# Nanobody mutations against a Methanobrevibacter cofactor biosynthesis domain protein

An acidic loop lies beside strands bearing aromatic and aliphatic side chains, a histidine and a lysine. A binder at this site has to cover nonpolar surface while accommodating charged groups that would otherwise face water. The target is the dinitrogenase iron-molybdenum cofactor biosynthesis domain-containing protein from Methanobrevibacter arboriphilus, possibly a single domain of it, and the binder is a nanobody. All structures here are modeled, so every effect on binding is a prediction rather than a measurement.

Target sequence: MSYRIAVTSDDGEYVNQHFGQATHFLLFEVEDDGNYEYLGSVKNNPTCNSDEKNKSEQAIALIDDVSILITQNLGKKPLEICIEKGIKPIISYKAIDDALDQAISDYNQ

Starting nanobody: QVQLQESGGGLVQPGGSLRLSCAASGSVSDIILTGWYRQPPGKQREWVATIFSSGTIYYADSVKGRFAISRDNAKNTVYLQMNDLKPEDTAVYYCNANTATTESWGQGTQVTVSS

Predicted complex (target, then binder):
Amino acid sequence: MSYRIAVTSDDGEYVNQHFGQATHFLLFEVEDDGNYEYLGSVKNNPTCNSDEKNKSEQAIALIDDVSILITQNLGKKPLEICIEKGIKPIISYKAIDDALDQAISDYNQ
Amino acid sequence: QVQLQESGGGLVQPGGSLRLSCAASGSVSDIILTGWYRQPPGKQREWVATIFSSGTIYYADSVKGRFAISRDNAKNTVYLQMNDLKPEDTAVYYCNANTATTESWGQGTQVTVSS
Repeated sequence: MSYRIAVTSDDGEYVNQHFGQATHFLLFEVEDDGNYEYLGSVKNNPTCNSDEKNKSEQAIALIDDVSILITQNLGKKPLEICIEKGIKPIISYKAIDDALDQAISDYNQ
Repeated sequence: QVQLQESGGGLVQPGGSLRLSCAASGSVSDIILTGWYRQPPGKQREWVATIFSSGTIYYADSVKGRFAISRDNAKNTVYLQMNDLKPEDTAVYYCNANTATTESWGQGTQVTVSS
């Protein structure tokens, strides 16, 4: 019944990273009552510049257990991977609390 | 590179207090977040608290209201103030700092809460 949300952010306050440049995923567990708890961060290391293939696949593999990805922007390739894995992408620039509240409200519908 | 040195662990009675310190050196201006983790005896490491360079703070539910994370930018040091300590808080406490490209861990400091 619970599910997870990943947010691309490096300040812990706003959805402030584009997926393609994201260095961190902040993870949240959403409980049955709609309350959420921060679980910590997962570092995304885009240092594989010599391995230019599968960057999107590698990044999404770090969060493949989430139901929702909230990010500032998502390109066509990572969008296709999210659809494949059943991850709902949400585009936002909002404060994380506001973005989470909206996403949780929509998910329960 | 960022190097981390933890201090402040020790033996304390239940209900007591300790303050852990995590002193950072090296590329400290690159730090985005600093977190505290703990590993209780015979258990996996678990997240405790995180402070972002923005000042935003998160706590694990198990320590909310008892622990406080803070940062002294002049000393490049992050603190974990632990109050109302319980035997369940017994663990090796680790600090962790992230930049955009690197992750660094301290060596750990033992906290033992026992009568």

Numbering runs sequentially along each chain, not by an antibody scheme. Each round mutates the current lead, the best nanobody so far, and is judged against it.

At the start, CDR2 meets the target's acidic loop. Binder F52 rests on target D10, D11, G12 and L26, while binder S54, T56 and Y58 hydrogen bond to the loop's backbone. CDR1 touches target D10, and CDR3 bonds to target H24 and K43. In the framework, W47 covers target Y38, L39 and G40, and D61 sits near the like charge of target E37.

## Round 1: F52L+Y58K+A100F+T102D

F52L+Y58K+A100F+T102D comes out behind in the prediction and is dropped. The variant has no reliable pose, so its contacts are unknown. It removes both CDR2 aromatics, including the ring lying on target F28 and Y38, and alters two CDR3 positions near target K43. Lost aromatic packing is a plausible cause, though the four mutations cannot be separated.

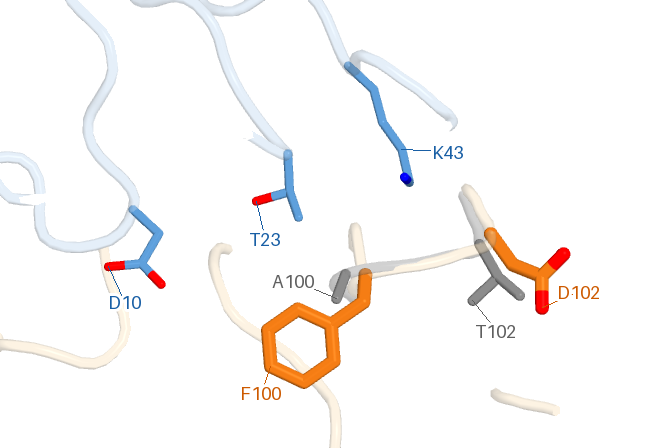
A100F and T102D overlaid on the earlier pose near target D10, T23 and K43, with old side chains gray, new ones orange and target residues blue. Here and below, any dashes link polar atoms that lie close in one sampled model; the discussion ignores those that don't recur across predictions.

## Round 2: L33Y+F52T

L33Y+F52T is predicted to impair binding, and the starting design stays. In CDR1, L33 only grazes target H24 and S41, whereas F52 has broad contact with the acidic loop and target L26. Threonine is probably too small to cover that surface, but the placement is uncertain and the tyrosine may also contribute.

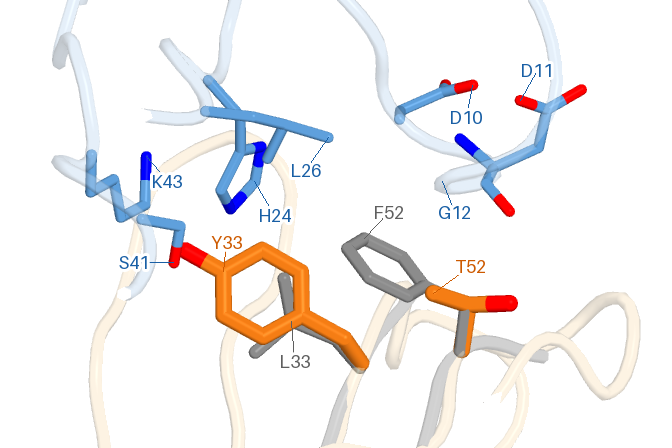
F52T and L33Y overlaid on the earlier pose, with target D10, G12, H24, L26 and S41.

## Round 3: A100H

With A100H, the nanobody is expected to be a stronger binder and becomes the current lead. Alanine at this CDR3 position offers only a backbone hydrogen bond to target K43. Histidine keeps that bond, adds one to target D10, and packs against target D10 and T23. The imidazole probably suits this spot because it both fills space and donates a hydrogen bond to a carboxylate.

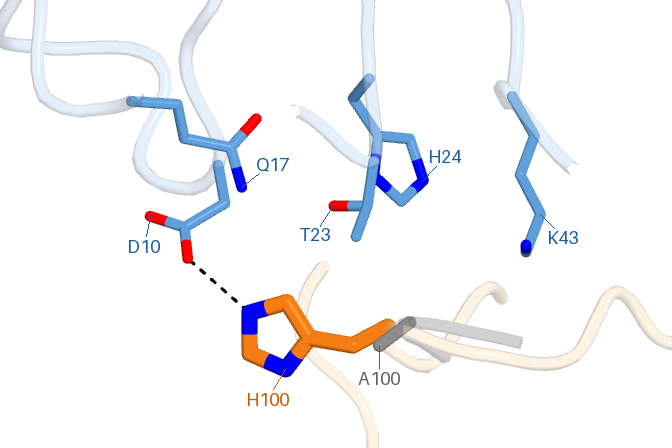
A100H with target D10, T23, H24 and K43.

## Round 4: L33F+T56V

L33F+T56V is computed to be favorable, and both mutations are carried forward. F33 lies against target H24 and S41, which leucine scarcely reaches. In CDR2, V56 replaces threonine's hydroxyl with a methyl and extends its contact from target G12 to E13. Some packing disappears elsewhere: binder I32 on target H24, binder W47 on target G40, and binder Y58 on target G12. The new nonpolar contacts seem to outweigh these losses, though each mutation's share is unknown.

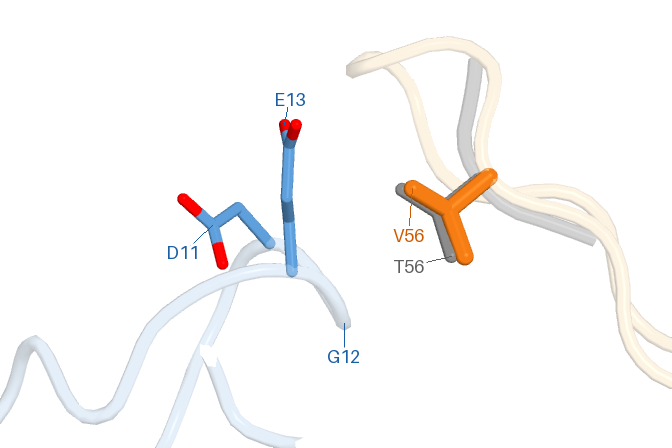
T56V with target D11, G12 and E13.

## Round 5: I32N+F52N+H100D+T101H

I32N+F52N+H100D+T101H falls far behind in the prediction and is discarded. No dependable pose emerges. Two nonpolar side chains that cover target D10 become asparagines, and the histidine bonded to that same aspartate becomes an acid. Lost packing and charge repulsion are both possible. The effect of replacing T101, whose backbone bonds to target K43 in the current lead, is unresolved.

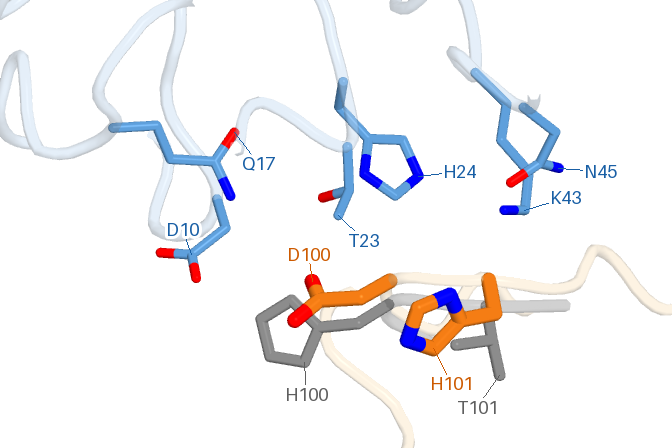
H100D and T101H overlaid on the earlier pose, with target D10, T23, K43 and N45.

## Round 6: V56T+H100A

The double reversion V56T+H100A is expected to be a much weaker binder, so the current lead stands. T56 touches target G12 but no longer E13. A100 gives up the hydrogen bond to target D10 and merely brushes target T23 and H24. F33 is still present, so it evidently cannot make up for both losses.

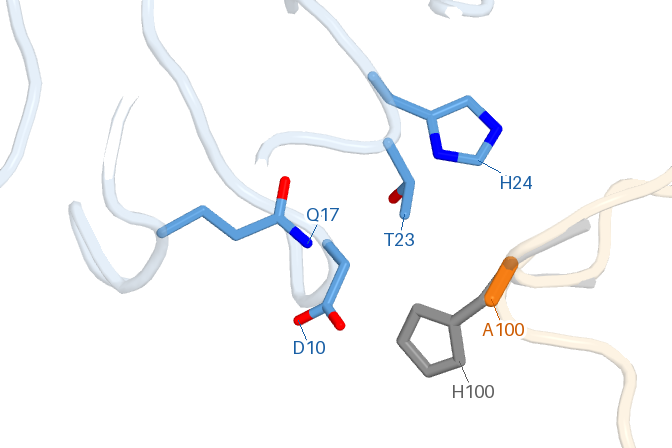
H100A with target D10, Q17, T23 and H24.

## Round 7: F33N+S54H+V56L+T101D

F33N+S54H+V56L+T101D is computed to be strongly unfavorable and is not kept. It removes the ring on target H24 and S41, enlarges two CDR2 residues against target D11 to E13, and adds an acid to CDR3. The model cannot place the variant with confidence, so lost packing and crowding remain conjectures.

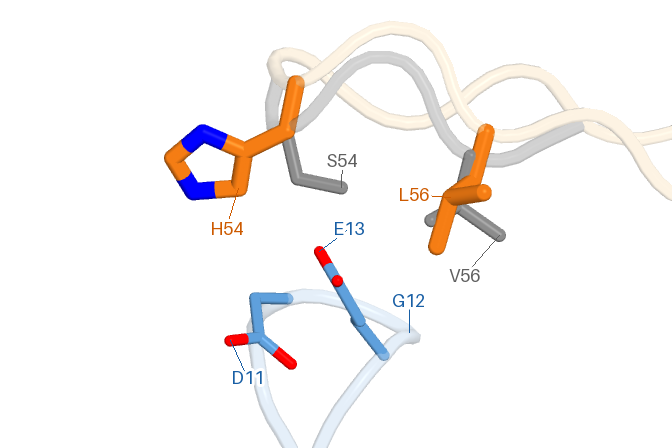
V56L and S54H with target D11, G12 and E13.

## Round 8: I32T+S54V

For I32T+S54V, the prediction is sharply impaired binding, and neither mutation is retained. In the current lead, I32 packs on target D10 and S54 bonds to the backbone of target D11. Threonine offers less nonpolar surface, and valine has no side-chain hydrogen bond donor. Either could matter, but the pose is too uncertain to tell.

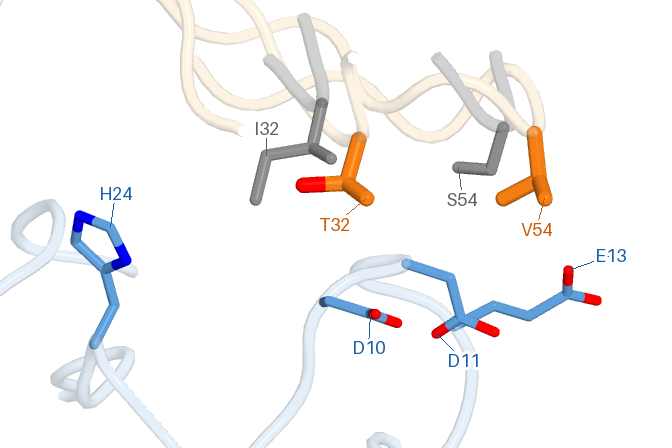
S54V and I32T with target D10, D11, E13 and H24.

## Round 9: I32H+F52W+Y58M+N98L

I32H+F52W+Y58M+N98L comes out far behind in the prediction, leaving the current lead in place. Methionine and leucine lack the polar groups of Y58 and N98, which hydrogen bond to the backbone of target G12 and to target H24, respectively. Histidine and tryptophan also reshape the cover over target D10. Without a trustworthy pose, no single mutation can be blamed.

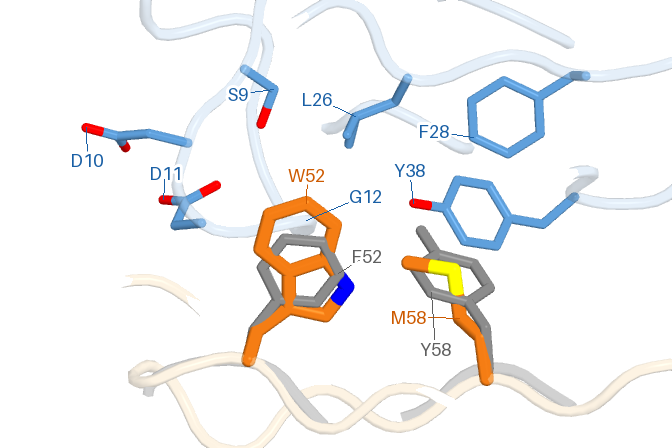
F52W and Y58M overlaid on the earlier pose, with target D10, G12, L26, F28 and Y38.

## Round 10: T102S

T102S is predicted to leave binding about the same, and the current lead keeps its threonine. Both side chains make only glancing contact with target K43. The methyl group at this CDR3 position appears to contribute little.

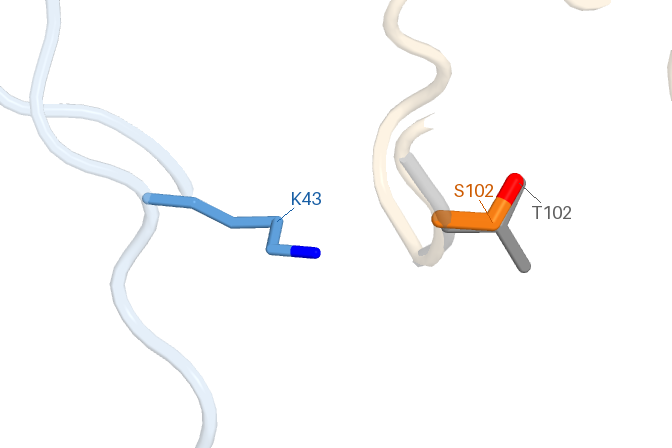
T102S with target K43.

## Round 11: F33Y+F52H

F33Y+F52H is expected to be a far weaker binder and is set aside. Both positions stay aromatic but become more polar, one over target H24 and S41 and the other over the acidic loop and target L26. Burying polar atoms there may be costly, although no reliable pose is available to show it.

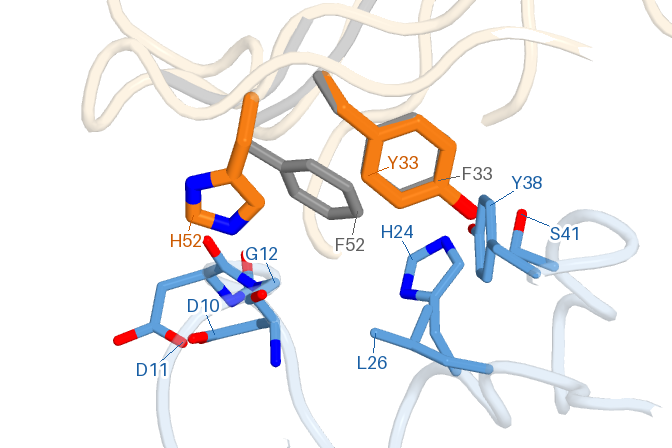
F52H and F33Y overlaid on the earlier pose, with target D10, G12, H24, L26 and S41.

## Round 12: I32L+F33Q+S54N+H100N

The computed effect of I32L+F33Q+S54N+H100N is highly unfavorable, and the current lead is unchanged. Amides replace the rings that meet target H24 and S41 and target D10 and T23, which may cost packing. The changes at binder positions 32 and 54, beside target D10 and D11, are milder. With the placement unresolved, the result is not a verdict on each mutation.

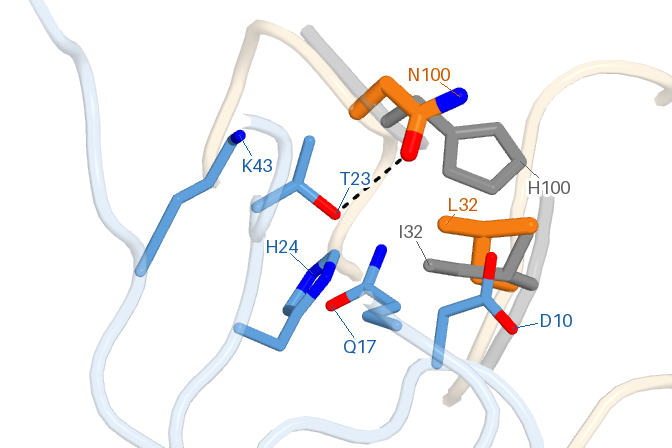
H100N and I32L with target D10, T23, H24 and K43.

## Round 13: V56G+E103W

V56G+E103W is predicted to impair binding severely and goes no further. Glycine removes the side chain resting on target G12 and E13. Tryptophan replaces a CDR3 acid at the edge of target K43, removing any attraction between their charges. Both explanations are tentative because the variant has no settled pose.

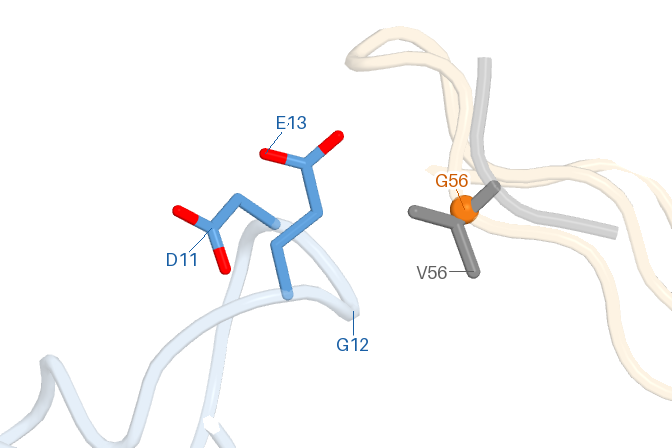
V56G with target D11, G12 and E13.

## Round 14: N98D+T99S+H100D+T102S

N98D+T99S+H100D+T102S lands far behind in the prediction and is not adopted. D98 keeps the hydrogen bond to target H24 and gains a salt bridge to target K43. The backbones of S99 and S102 also bond to that lysine, while binder T101 loses its bond. D100, however, trades histidine's hydrogen bond and packing for a negative charge next to target D10. That repulsion and the lost contacts plausibly outweigh the gains.

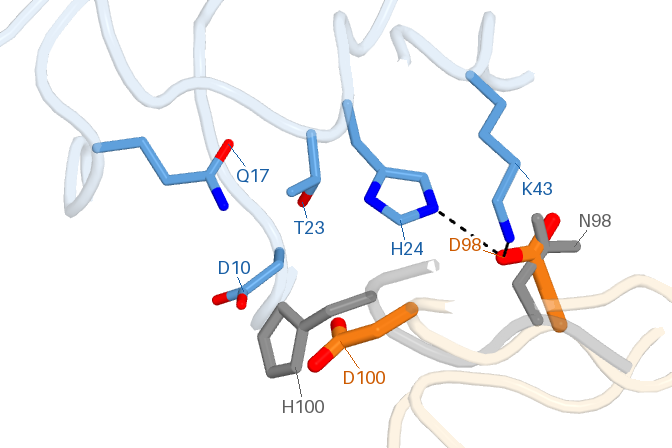
H100D and N98D with target D10, T23, H24 and K43.

## Round 15: I32V+V56T

With I32V+V56T, a much weaker binder is expected, and the current lead holds. The shorter V32 hardly reaches target D10, and T56 again loses contact with target E13. Binder D61 gains a backbone hydrogen bond to target E37, apparently too little to compensate. The pair suggests that small losses of packing along the acidic loop matter.

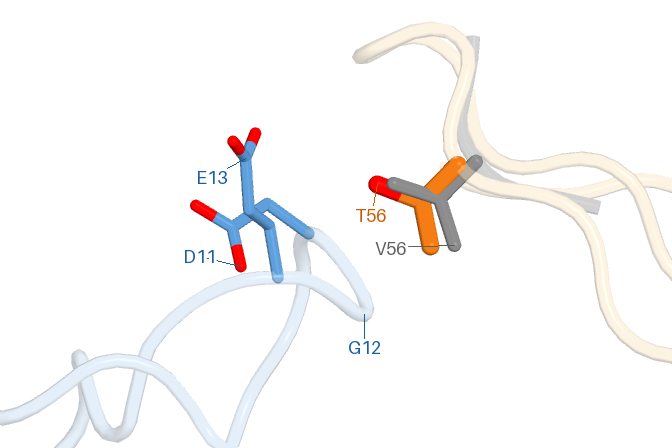
V56T with target D11, G12 and E13.

## Round 16: F33Y+S54Y

F33Y+S54Y is computed to be very unfavorable and is dropped. One mutation adds a hydroxyl near target H24 and S41. The other puts a large ring where serine fits against target D11 and bonds to its backbone. Crowding is conceivable, but the model gives no firm placement.

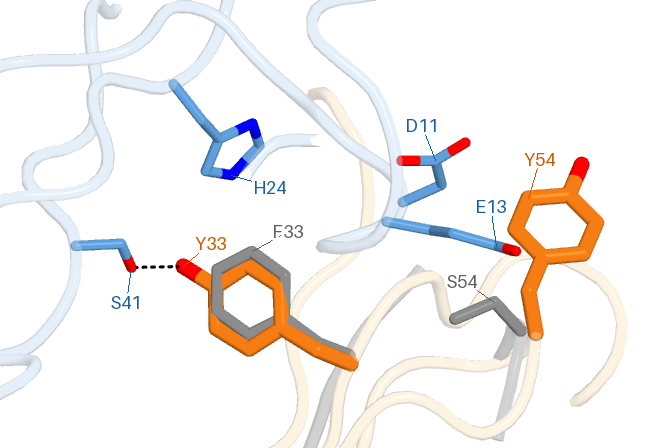
F33Y and S54Y with target D11, E13, H24 and S41.

## Round 17: F33Y

On its own, F33Y is predicted to impair binding greatly, so phenylalanine stays. Y33 hydrogen bonds to target H24 and S41 and still packs on H24, but no longer on S41. Binder N98 loses its bond and packing with target H24 and bonds to target K43 instead. The backbone bond to that lysine passes from binder T101 to T99 and T102.

The hydroxyl seems to compete with N98 and rearrange CDR3, so its new hydrogen bonds come at a price. This mutation could also account for much of the loss in rounds 11 and 16.

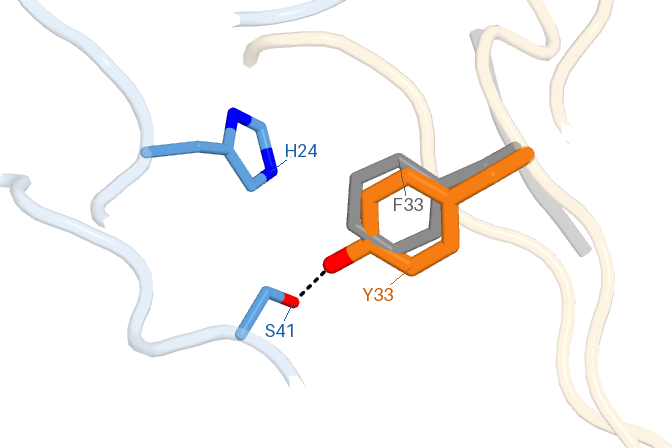
F33Y with target H24 and S41.

## Round 18: I32L+S54N+T99S+T102S

I32L+S54N+T99S+T102S comes out ahead in the prediction, and all four mutations enter the current lead. L32 maintains packing on target D10. N54 preserves the hydrogen bond to the backbone of target D11 and, though it no longer packs there, adds a bond to target E13. Like the threonines before them, S99 and S102 make only marginal contact near target K43.

Elsewhere, binder W47 and Y58 regain their packing on target G40 and G12, and binder D61 forms a backbone bond to target E37. Binder H100 loses packing on target D10, and binder T101 loses its backbone bond to target K43. The longer reach of N54 is an appealing explanation, but no variant isolates it. Since I32L and S54N also appear in round 12, that loss more likely arises from F33Q, H100N or both.

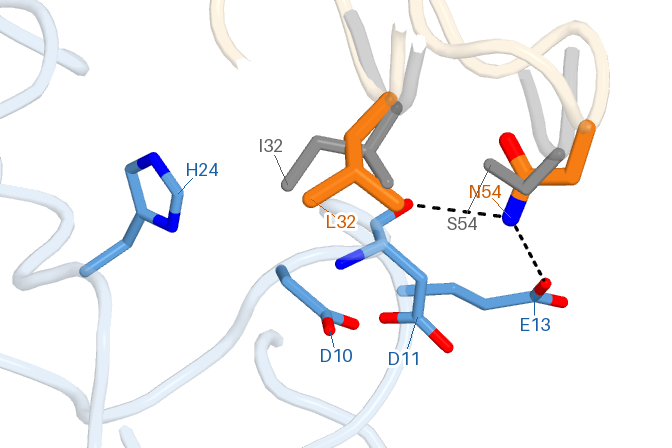
S54N and I32L with target D10, D11, E13 and H24.

## The resulting design

The round 18 design is the best overall. It carries I32L+L33F+S54N+T56V+T99S+A100H+T102S, has a confidently modeled interface, and is expected to be a much stronger binder than the starting nanobody.

Final nanobody: QVQLQESGGGLVQPGGSLRLSCAASGSVSDILFTGWYRQPPGKQREWVATIFSNGVIYYADSVKGRFAISRDNAKNTVYLQMNDLKPEDTAVYYCNANSHTSESWGQGTQVTVSS

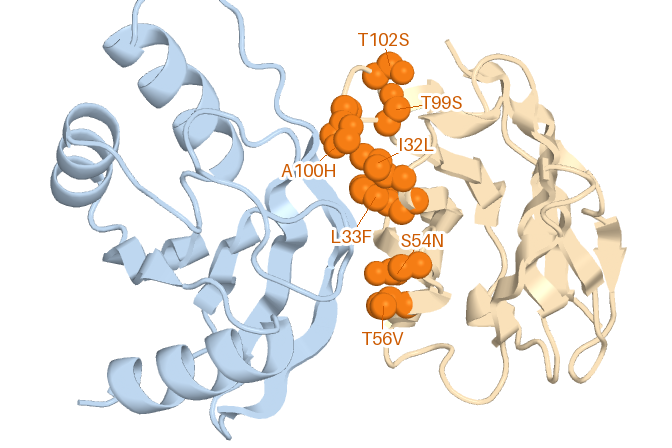
The whole final complex, with the target pale blue, the binder pale orange and the side chains that differ from the start as orange spheres.

## What this target wants from a binder

Along the target's D10 to E13 loop, the predictions favor nonpolar cover combined with uncharged hydrogen bond donors. For cover, that means leucine or isoleucine at binder position 32, phenylalanine at 52 and valine at 56. For donors, it means asparagine or serine at 54 and histidine at 100, the latter supported by a single mutation. Every variant that replaces binder F52 or Y58 fares worse, although always alongside other changes.

On the strands, the favored designs place binder F33 and N98 against target H24, binder Y58 against target F28 and Y38, and binder W47 over target Y38 to G40. Target K43 is met by the CDR3 backbone and binder E103, while nearby binder position 102 accepts serine or threonine.

The predictions argue most directly against tyrosine at binder position 33. From combined mutations, they also disfavor an acid at 100 facing target D10, and smaller or more polar residues at 32 and 56. An added hydrogen bond or salt bridge appears to help only when the surrounding packing and polar partners are largely preserved.